The binder covers a surface of the target, a PIN domain-containing protein, that is built from helices and their adjoining loops. Aliphatic and aromatic side chains lie there among charged ones, most of them acidic.

Target sequence: MNKKMIVDTNILIRLFTKDDDTQIEQLVQLIEQGDIAFHVQSIVLLEAYWVLRKVYNFDKETILRVFEDFIEADEVELDEDGLVQRVLAHFRGVNVDLVNVYLAEKSKSLELSVLTWNAKDFRKLECEFYRPQDLI

The starting design, a 71-residue minibinder: MSKEEAKRKLRRYLRTLEEDKAAGIYEWLPAFFAKLAAKRALKKSDDEEIRELGREIIKVYEEIEEEERKQ

Predicted complex (target, then binder):
């Protein structure tokens, strides 16, 4: 059984971009040893998406394909089973910030409504939401 | 992992690699994990379909690497 370690966003960025030869060689060696499993928190994937989009200028489709394959690797454990998979699948079909798609999926799993002023985005997400003015 | 789950996962890896190769897309990290899974299958499994899937994955991986070397 592999020792589980939480990875930060920069570990993921190095793996996804290979923009530092020394660091990627260290990560490859670590993975090949088979002693470590990556525990990946949803918030870290959300941040990695933003960095890849805005700092590295990768397009949405490329990032999603890489993420969807990455989260299915034997060496990767997610913080909540099924959640990120649903978030990414939902995100493919909408033009809404990834964080809001995440909230819509959490809304469904927690059976809680979303409070938001952004009715424009949440109308597209098929979750129950209210603006503050709807409740006063 | 059951033999059927292993076959399903290896078929997915192979399909992804073949599609990426045909599209001229070279995403190193999915390919690396596919190769790693294939090597484990060849080392540990006595199921011929699993072993054949592993060999095909490695073949496609090496073709992708050869194309990258020509760059």
């Amino acid at each position: 059984m592999n020792k589980k370690m939480i990875v930060d966003t920069n570990i993921l960025i190095r793996l996804f971009t290979k923009d530092d030869d020394t660091q990627i060689e260290q990560l490859v060696q670590l993975i090949e040893q088979g002693d470590i499993a990556f525990h990946v928190q949803s918030i870290v994937l959300l941040e990695a998406y933003w960095v890849l989009r805005k700092v590295y200028n990768f397009d949405k489709e490329t990032i999603l394909r890489v993420f969807e394959d990455f989260i299915e690797a034997d060496e990767v454990e997610l913080d909540e089973d099924g959640l990120v998979q649903r978030v990414l699948a939902h995100f493919r079909g909408v033009n809404v910030d990834l964080v809001n798609v995440y909230l819509a999926e959490k809304s469904k799993s927690l059976e809680l409504s979303v409070l938001t002023w952004n009715a424009k985005d949440f109308r597209k997400l098929e979750c129950e939401f209210y603006r503050p003015q709807d409740l006063i | 992992m059951s033999k059927e789950e292993a076959k399903r996962k290896l078929r997915r890896y192979l399909r992804t690699l073949e599609e990426d190769k045909a599209a001229g897309i070279y995403e190193w990290l999915p390919a690396f994990f596919a190769k790693l899974a294939a090597k484990r299958a060849l080392k540990k499994s006595d199921d011929e379909e699993i072993r054949e899937l592993g060999r095909e994955i490695i073949k496609v991986y090496e073709e992708i690497e050869e194309e990258e070397r020509k760059q």

Every structure and outcome here is computed, and nothing has been measured. Each trial mutates the incumbent, the best binder so far. Initially that is the starting design, which cannot be placed on the target with confidence.

## Trial 1: positions 20 and 32

D to M at position 20, in helix 1, and F to W at position 32, in helix 2, leave the ranking about where it was. Neither design has a reliable pose, so there are no contacts to compare, and the mutations are dropped.

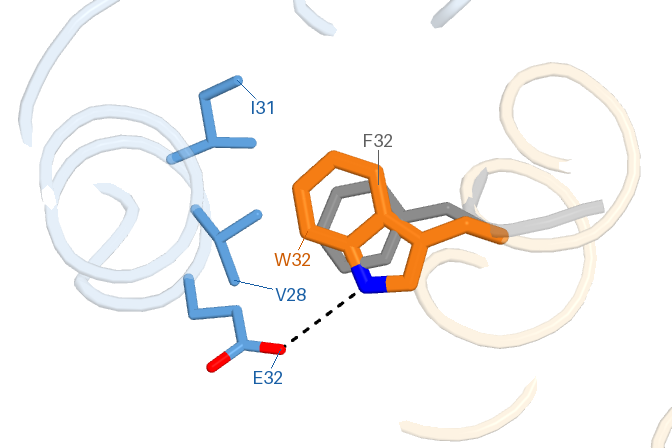
F to W at position 32, with the old side chain gray, the new one orange, and target residues V28, I31 and E32 blue. Each close-up shows one of several predicted models, with close polar atoms joined by dashes; the text counts only contacts that most of the models share.

## Trial 2: position 28

With W to Y at position 28, predicted affinity decreases. This gives helix 2 a smaller, more polar aromatic, but the placement is too uncertain to explain the loss. W28 stays.

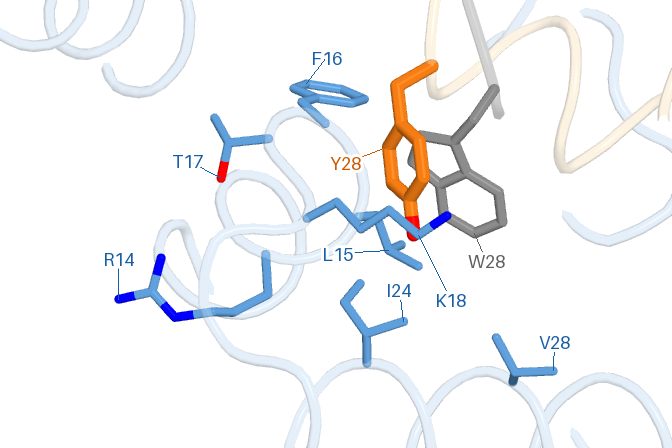
W to Y at position 28, with target L15, K18, I24 and V28.

## Trial 3: position 29

L to Y at position 29 ranks lower and is discarded. A bulky phenol replaces an aliphatic side chain on helix 2, though without a dependable pose we cannot say what it meets.

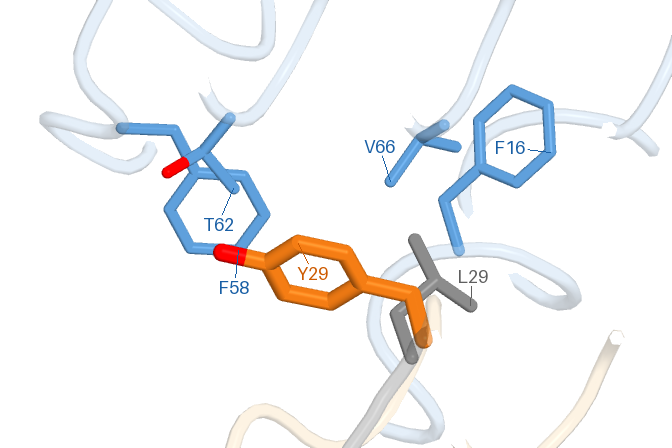
L to Y at position 29, the old binder overlaid on the new pose, with target F16, F58, T62 and V66.

## Trial 4: positions 30 and 32

P to E at position 30 and F to Y at position 32 together weaken the modelled interaction. Helix 2 gains a charge and a hydroxyl, but the pose remains unresolved and neither can be singled out. Both are dropped.

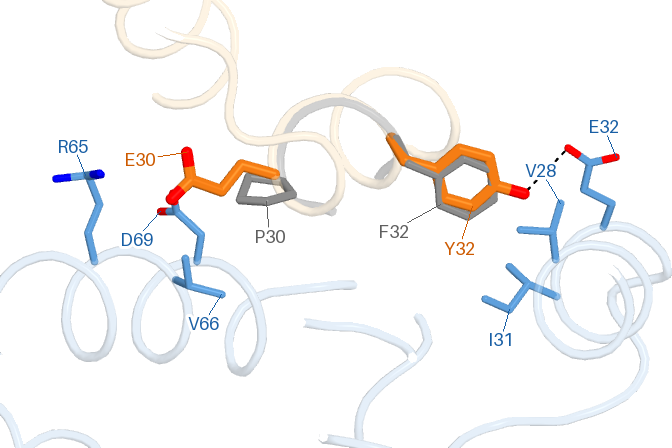
P to E at position 30 and F to Y at position 32, with target V28, I31, E32, V66 and D69.

## Trial 5: position 1

M to H at position 1 makes little difference to predicted affinity. This is the binder's N-terminal residue, with no trustworthy contacts in either form, and the incumbent stands.

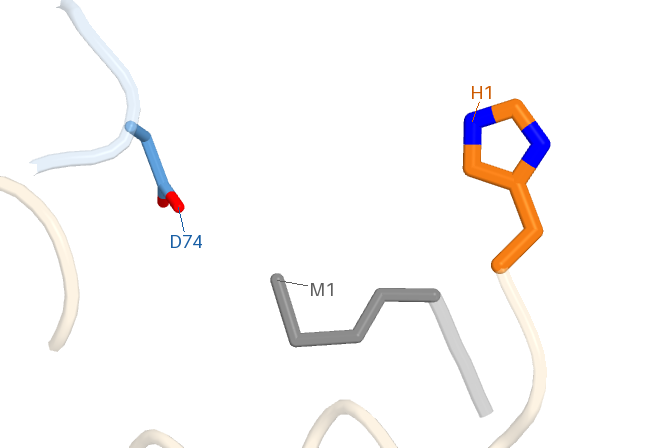
M to H at position 1, with target D74.

## Trial 6: position 27

E to W at position 27 ranks about level with the incumbent and is not kept. Trading an acid for a large indole in the loop before helix 2 leaves the binder's placement in doubt.

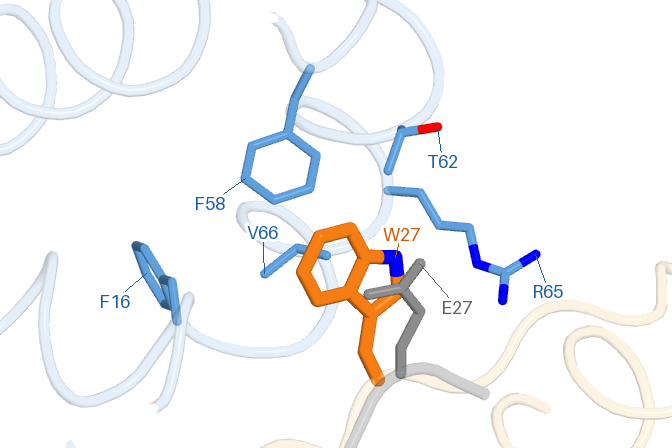
E to W at position 27, with target F16, F58, T62, R65 and V66.

## Trial 7: positions 1 and 16

After M to R at position 1 and T to I at position 16, the modelled interaction is essentially unchanged. A basic terminal residue and a more hydrophobic helix 1 yield no settled pose, so the starting design remains.

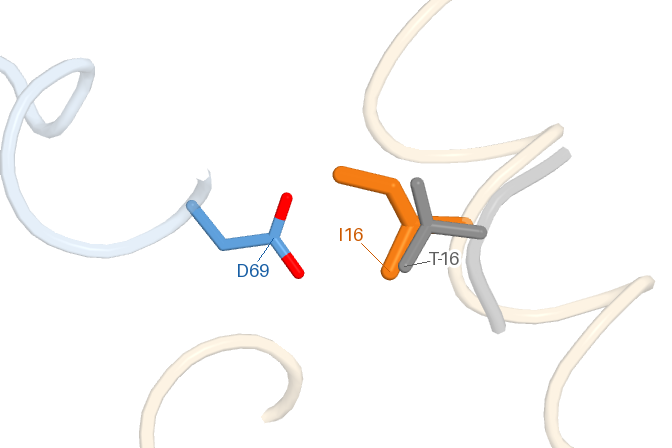
T to I at position 16, with target D69.

## Trial 8: position 9

K to Y at position 9 is predicted to destabilize the complex. Helix 1 loses a positive charge, which could matter against an acidic surface, but there are no reliable contacts to check. K9 is retained.

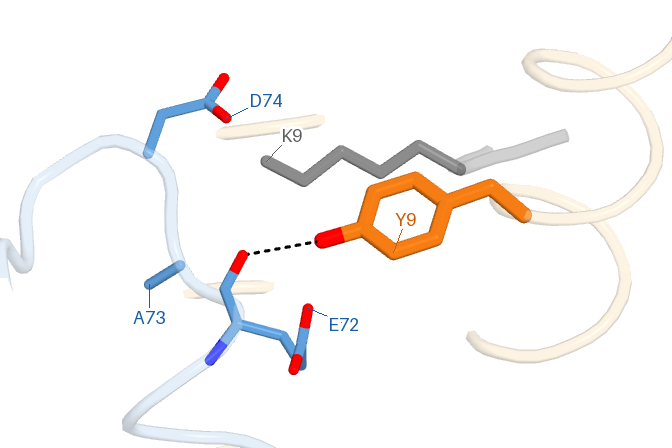
K to Y at position 9, with target E72, A73 and D74.

## Trial 9: positions 27 and 28

Combining E to N at position 27 with W to Y at position 28 lowers predicted affinity, and both are rejected. The pose is again uncertain. Y28 ranks lower on its own in trial 2, so it may account for this loss too.

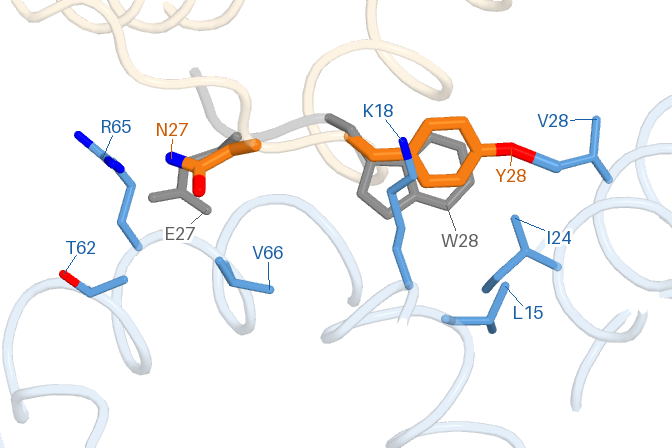
E to N at position 27 and W to Y at position 28, with target L15, K18, I24, T62, R65 and V66.

## Trial 10: position 27

With E to Y at position 27, predicted affinity increases greatly. The binder now takes a well-defined pose, with Y27 lying against target T62, R65 and V66. A phenol can cover nonpolar atoms while leaving its hydroxyl solvated. Since tryptophan makes no difference here, the gain probably reflects tyrosine's particular size and polarity, beyond just losing a charge or adding a ring. This design becomes the incumbent.

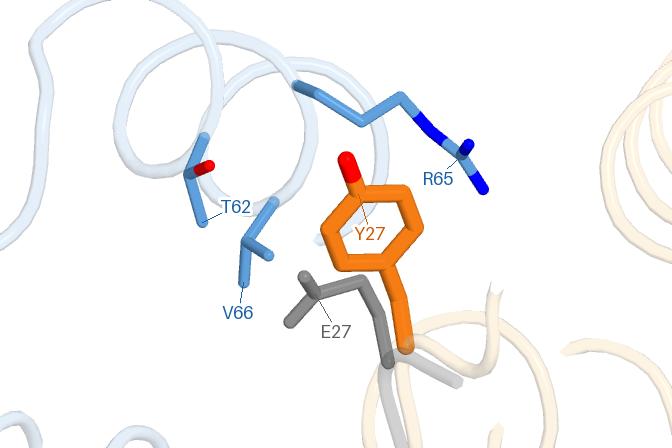
E to Y at position 27, with target T62, R65 and V66.

## Trial 11: positions 13 and 29

Y to F at position 13 plus L to A at position 29 ranks lower. Either ring at 13 only grazes the target around E72 and A73. Binder L29 rests against target L15 and V66, whereas A29 meets only F16.

Binder R12 gains a hydrogen bond to the target's E68 backbone and contact with E72, and binder T16 reaches target D69, but these do not compensate. Lost hydrophobic bulk at 29 is the likely cause, although it is not tested alone. Neither mutation is kept.

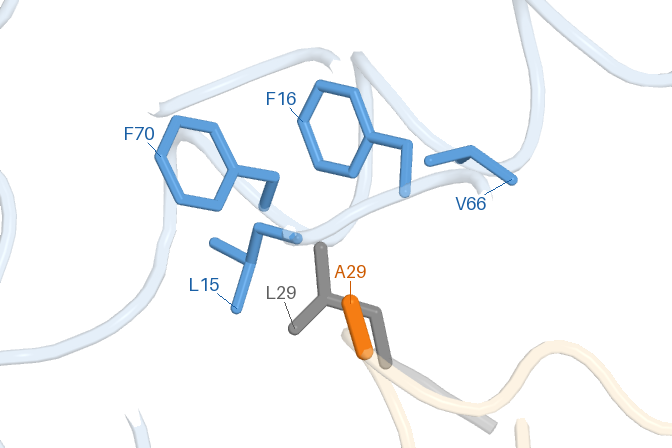
L to A at position 29, with target L15, F16, V66 and F70.

## Trial 12: position 32

F to L at position 32 makes the modelled interaction weaker. The phenyl ring spans target V28, I31 and E32, while leucine reaches only V28, and binder L29 also loses target V66. The smaller side chain seems to cover this helix less well, so F32 stays.

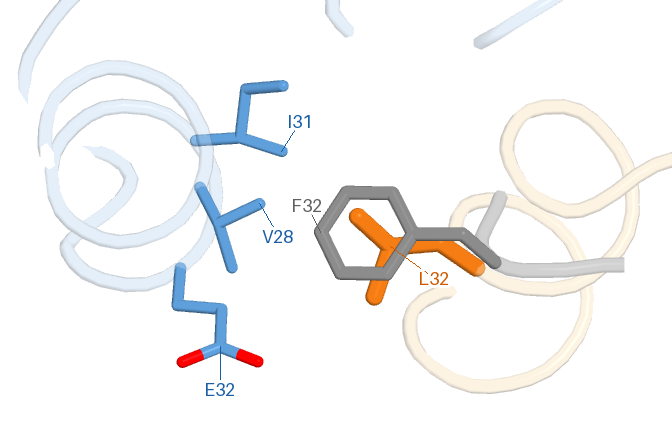
F to L at position 32, with target V28, I31 and E32.

## Trial 13: position 12

R to Y at position 12 is predicted to stabilize the complex. On helix 1, arginine's salt bridge to target D69 gives way to a tyrosine that both hydrogen-bonds to D69 and lies against it. Exposed salt bridges often contribute little, so a polar bond backed by ring contact may be worth more. Y12 joins Y27 in the incumbent.

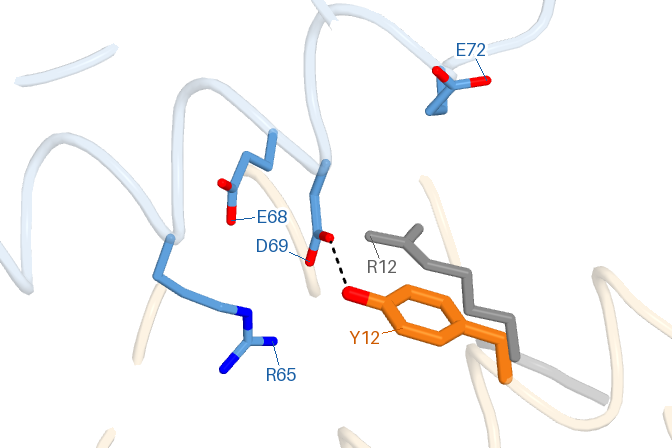
R to Y at position 12, with target R65, E68, D69 and E72.

## Trial 14: positions 13 and 30

Y to F at position 13 with P to G at position 30 ranks higher, and both are carried forward. F13 settles against target E72, which Y13 only brushes. Where P30 contacts target V66 and D69, G30 hydrogen-bonds to D69 through its backbone, plausibly using the amide hydrogen that proline lacks.

Elsewhere, binder R8 gains a salt bridge to target E72, and binder K9 and Y12 come against target E72 and E68, respectively. Hydrogen bonds from binder K9 and W28 to the target backbone disappear, as does Y27's contact with target T62. Helix 1 may be seated better, but the credit cannot be divided between the mutations.

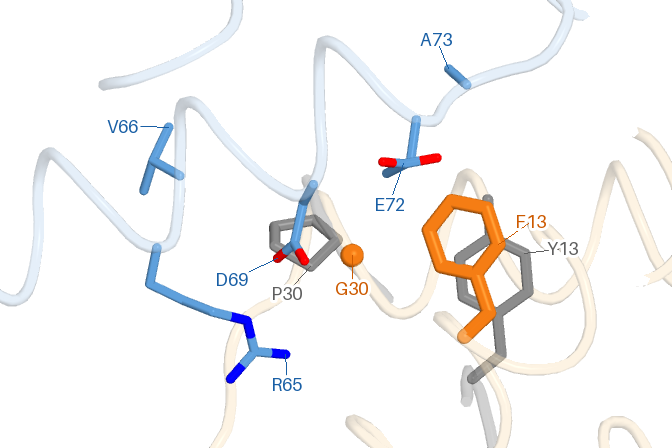
Y to F at position 13 and P to G at position 30, with target R65, V66, D69, E72 and A73.

## Trial 15: position 32

On this incumbent, F to L at position 32 leaves predicted affinity about the same. Leucine only skims target V28, I31 and E32, which phenylalanine covers, but binder L36 now meets I31. That compensation may explain the difference from trial 12. The incumbent keeps F32.

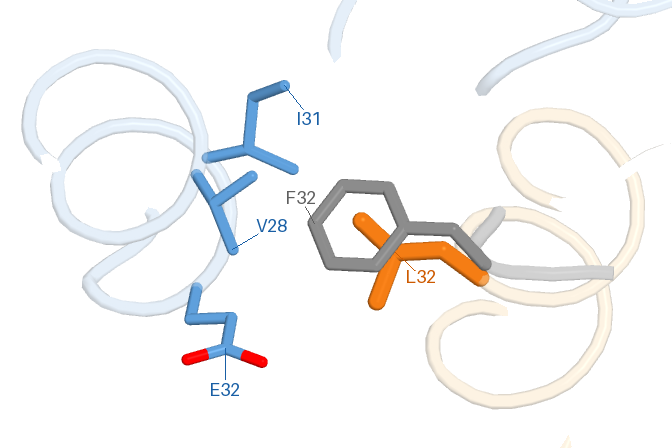
F to L at position 32, with target V28, I31 and E32.

## Trial 16: position 28

W to F at position 28 sharply decreases predicted affinity and is rejected. The indole lies across target L15, K18 and I24, whereas the phenyl meets K18 and V28. Binder L29 loses target F16 and binder K9 loses its contact with target E72, although Y27 regains target T62. Given that tyrosine also ranks lower here, this patch appears to need tryptophan's breadth.

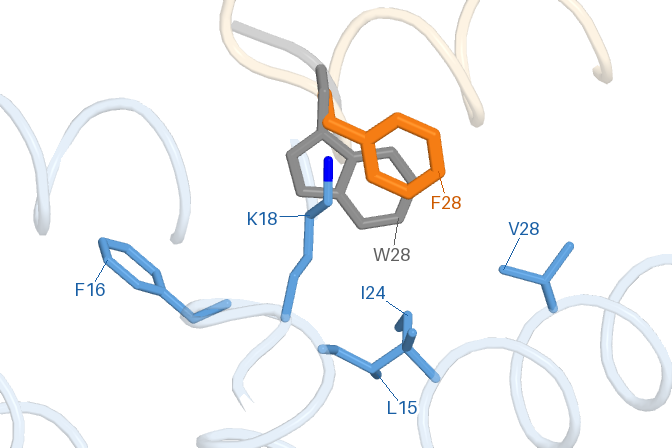
W to F at position 28, with target L15, F16, K18, I24 and V28.

## Trial 17: position 12

With Y to R at position 12, the modelled interaction gets much weaker. Y12 lies along target E68, D69 and E72 and hydrogen-bonds to D69's side chain and backbone. Arginine offers a salt bridge to D69, a hydrogen bond to the E68 backbone and contact with E72, while binder K9 slips off E72. As in trial 13, the ring's fit seems to outweigh complementary charge, and Y12 stays.

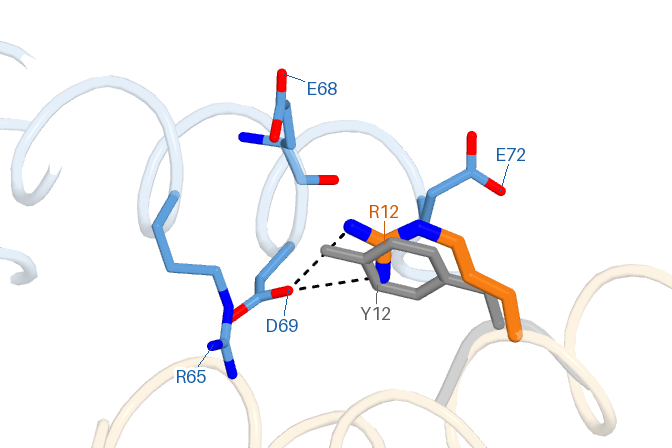
Y to R at position 12, with target R65, E68, D69 and E72.

## Trial 18: positions 28 and 32

W to F at position 28 together with F to Y at position 32 ranks far lower, and both are discarded. F28 keeps target K18 but loses L15 and I24, and Y32 keeps target V28 but loses I31 and E32. Binder K9, T16 and R40 also lose packing, while Y27 gains target T62 and V66. F28 alone gives a large drop, so the effect of Y32 is unclear.

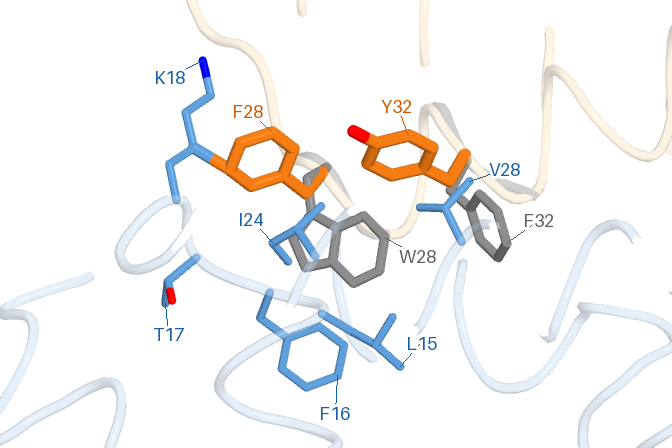
W to F at position 28 and F to Y at position 32, the old binder overlaid on the new pose, with target L15, K18, I24 and V28.

## Trial 19: position 9

K to Y at position 9 is predicted to destabilize the complex severely. Lysine runs alongside target E72 and forms a salt bridge with D74, whereas the mutant can no longer be placed reliably. A flexible cation probably suits this acidic edge better than a neutral ring, in keeping with trial 8. K9 stays.

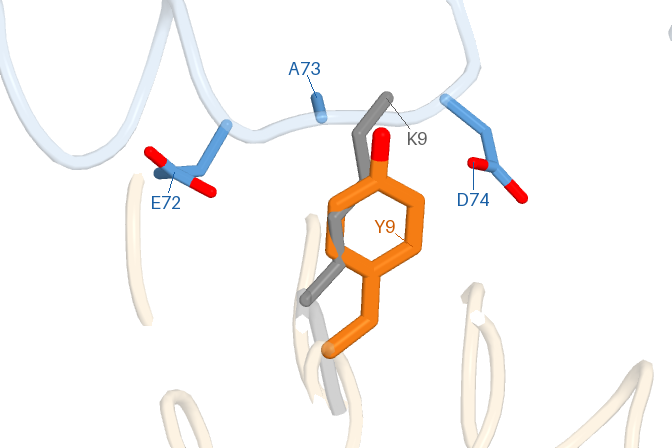
K to Y at position 9, with target E72, A73 and D74.

## The resulting design

The best design is the one from trial 14, which ranks far higher than the start. It carries R to Y at position 12, Y to F at position 13, E to Y at position 27 and P to G at position 30.

Final sequence: MSKEEAKRKLRYFLRTLEEDKAAGIYYWLGAFFAKLAAKRALKKSDDEEIRELGREIIKVYEEIEEEERKQ

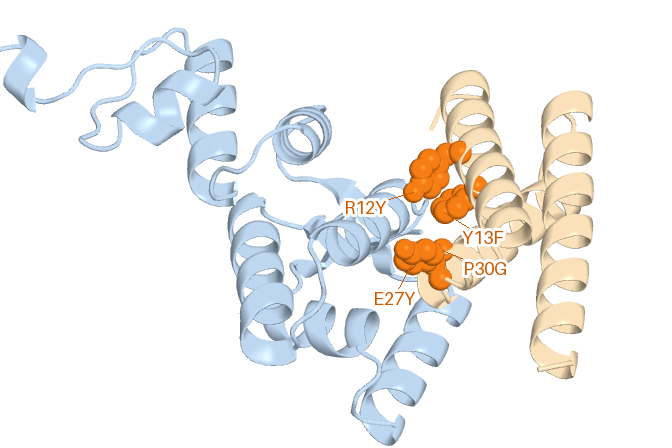
The whole final complex, with the target pale blue, the binder pale orange, and side chains that differ from the start as orange spheres.

## What this target wants

The predictions favor substantial hydrophobic side chains on binder helix 2: tryptophan at 28 over target L15, K18 and I24, leucine at 29 against L15, F16 and F70, and phenylalanine at 32 across V28, I31 and E32. Binder F33, never mutated, extends this cover to target I31, F70, A73 and E75. In the preceding loop they favor tyrosine at 27, which first brings a defined pose and finally rests against target R65.

Along the acidic stretch, the preferred binder residues are tyrosine at 12 for target D69 and lysine at 9 for target E72 and D74. Binder F13 and G30 are favored as a pair. Modelled salt bridges from binder R8 to target E72, D20 to R65, and R40 to D74 and E75 round out the interface, though their individual worth is untested.

The predictions argue against smaller rings at 28, tyrosine or probably alanine at 29, tyrosine at 9, and arginine at 12 despite its complementary charge. Leucine at 32 is at best neutral.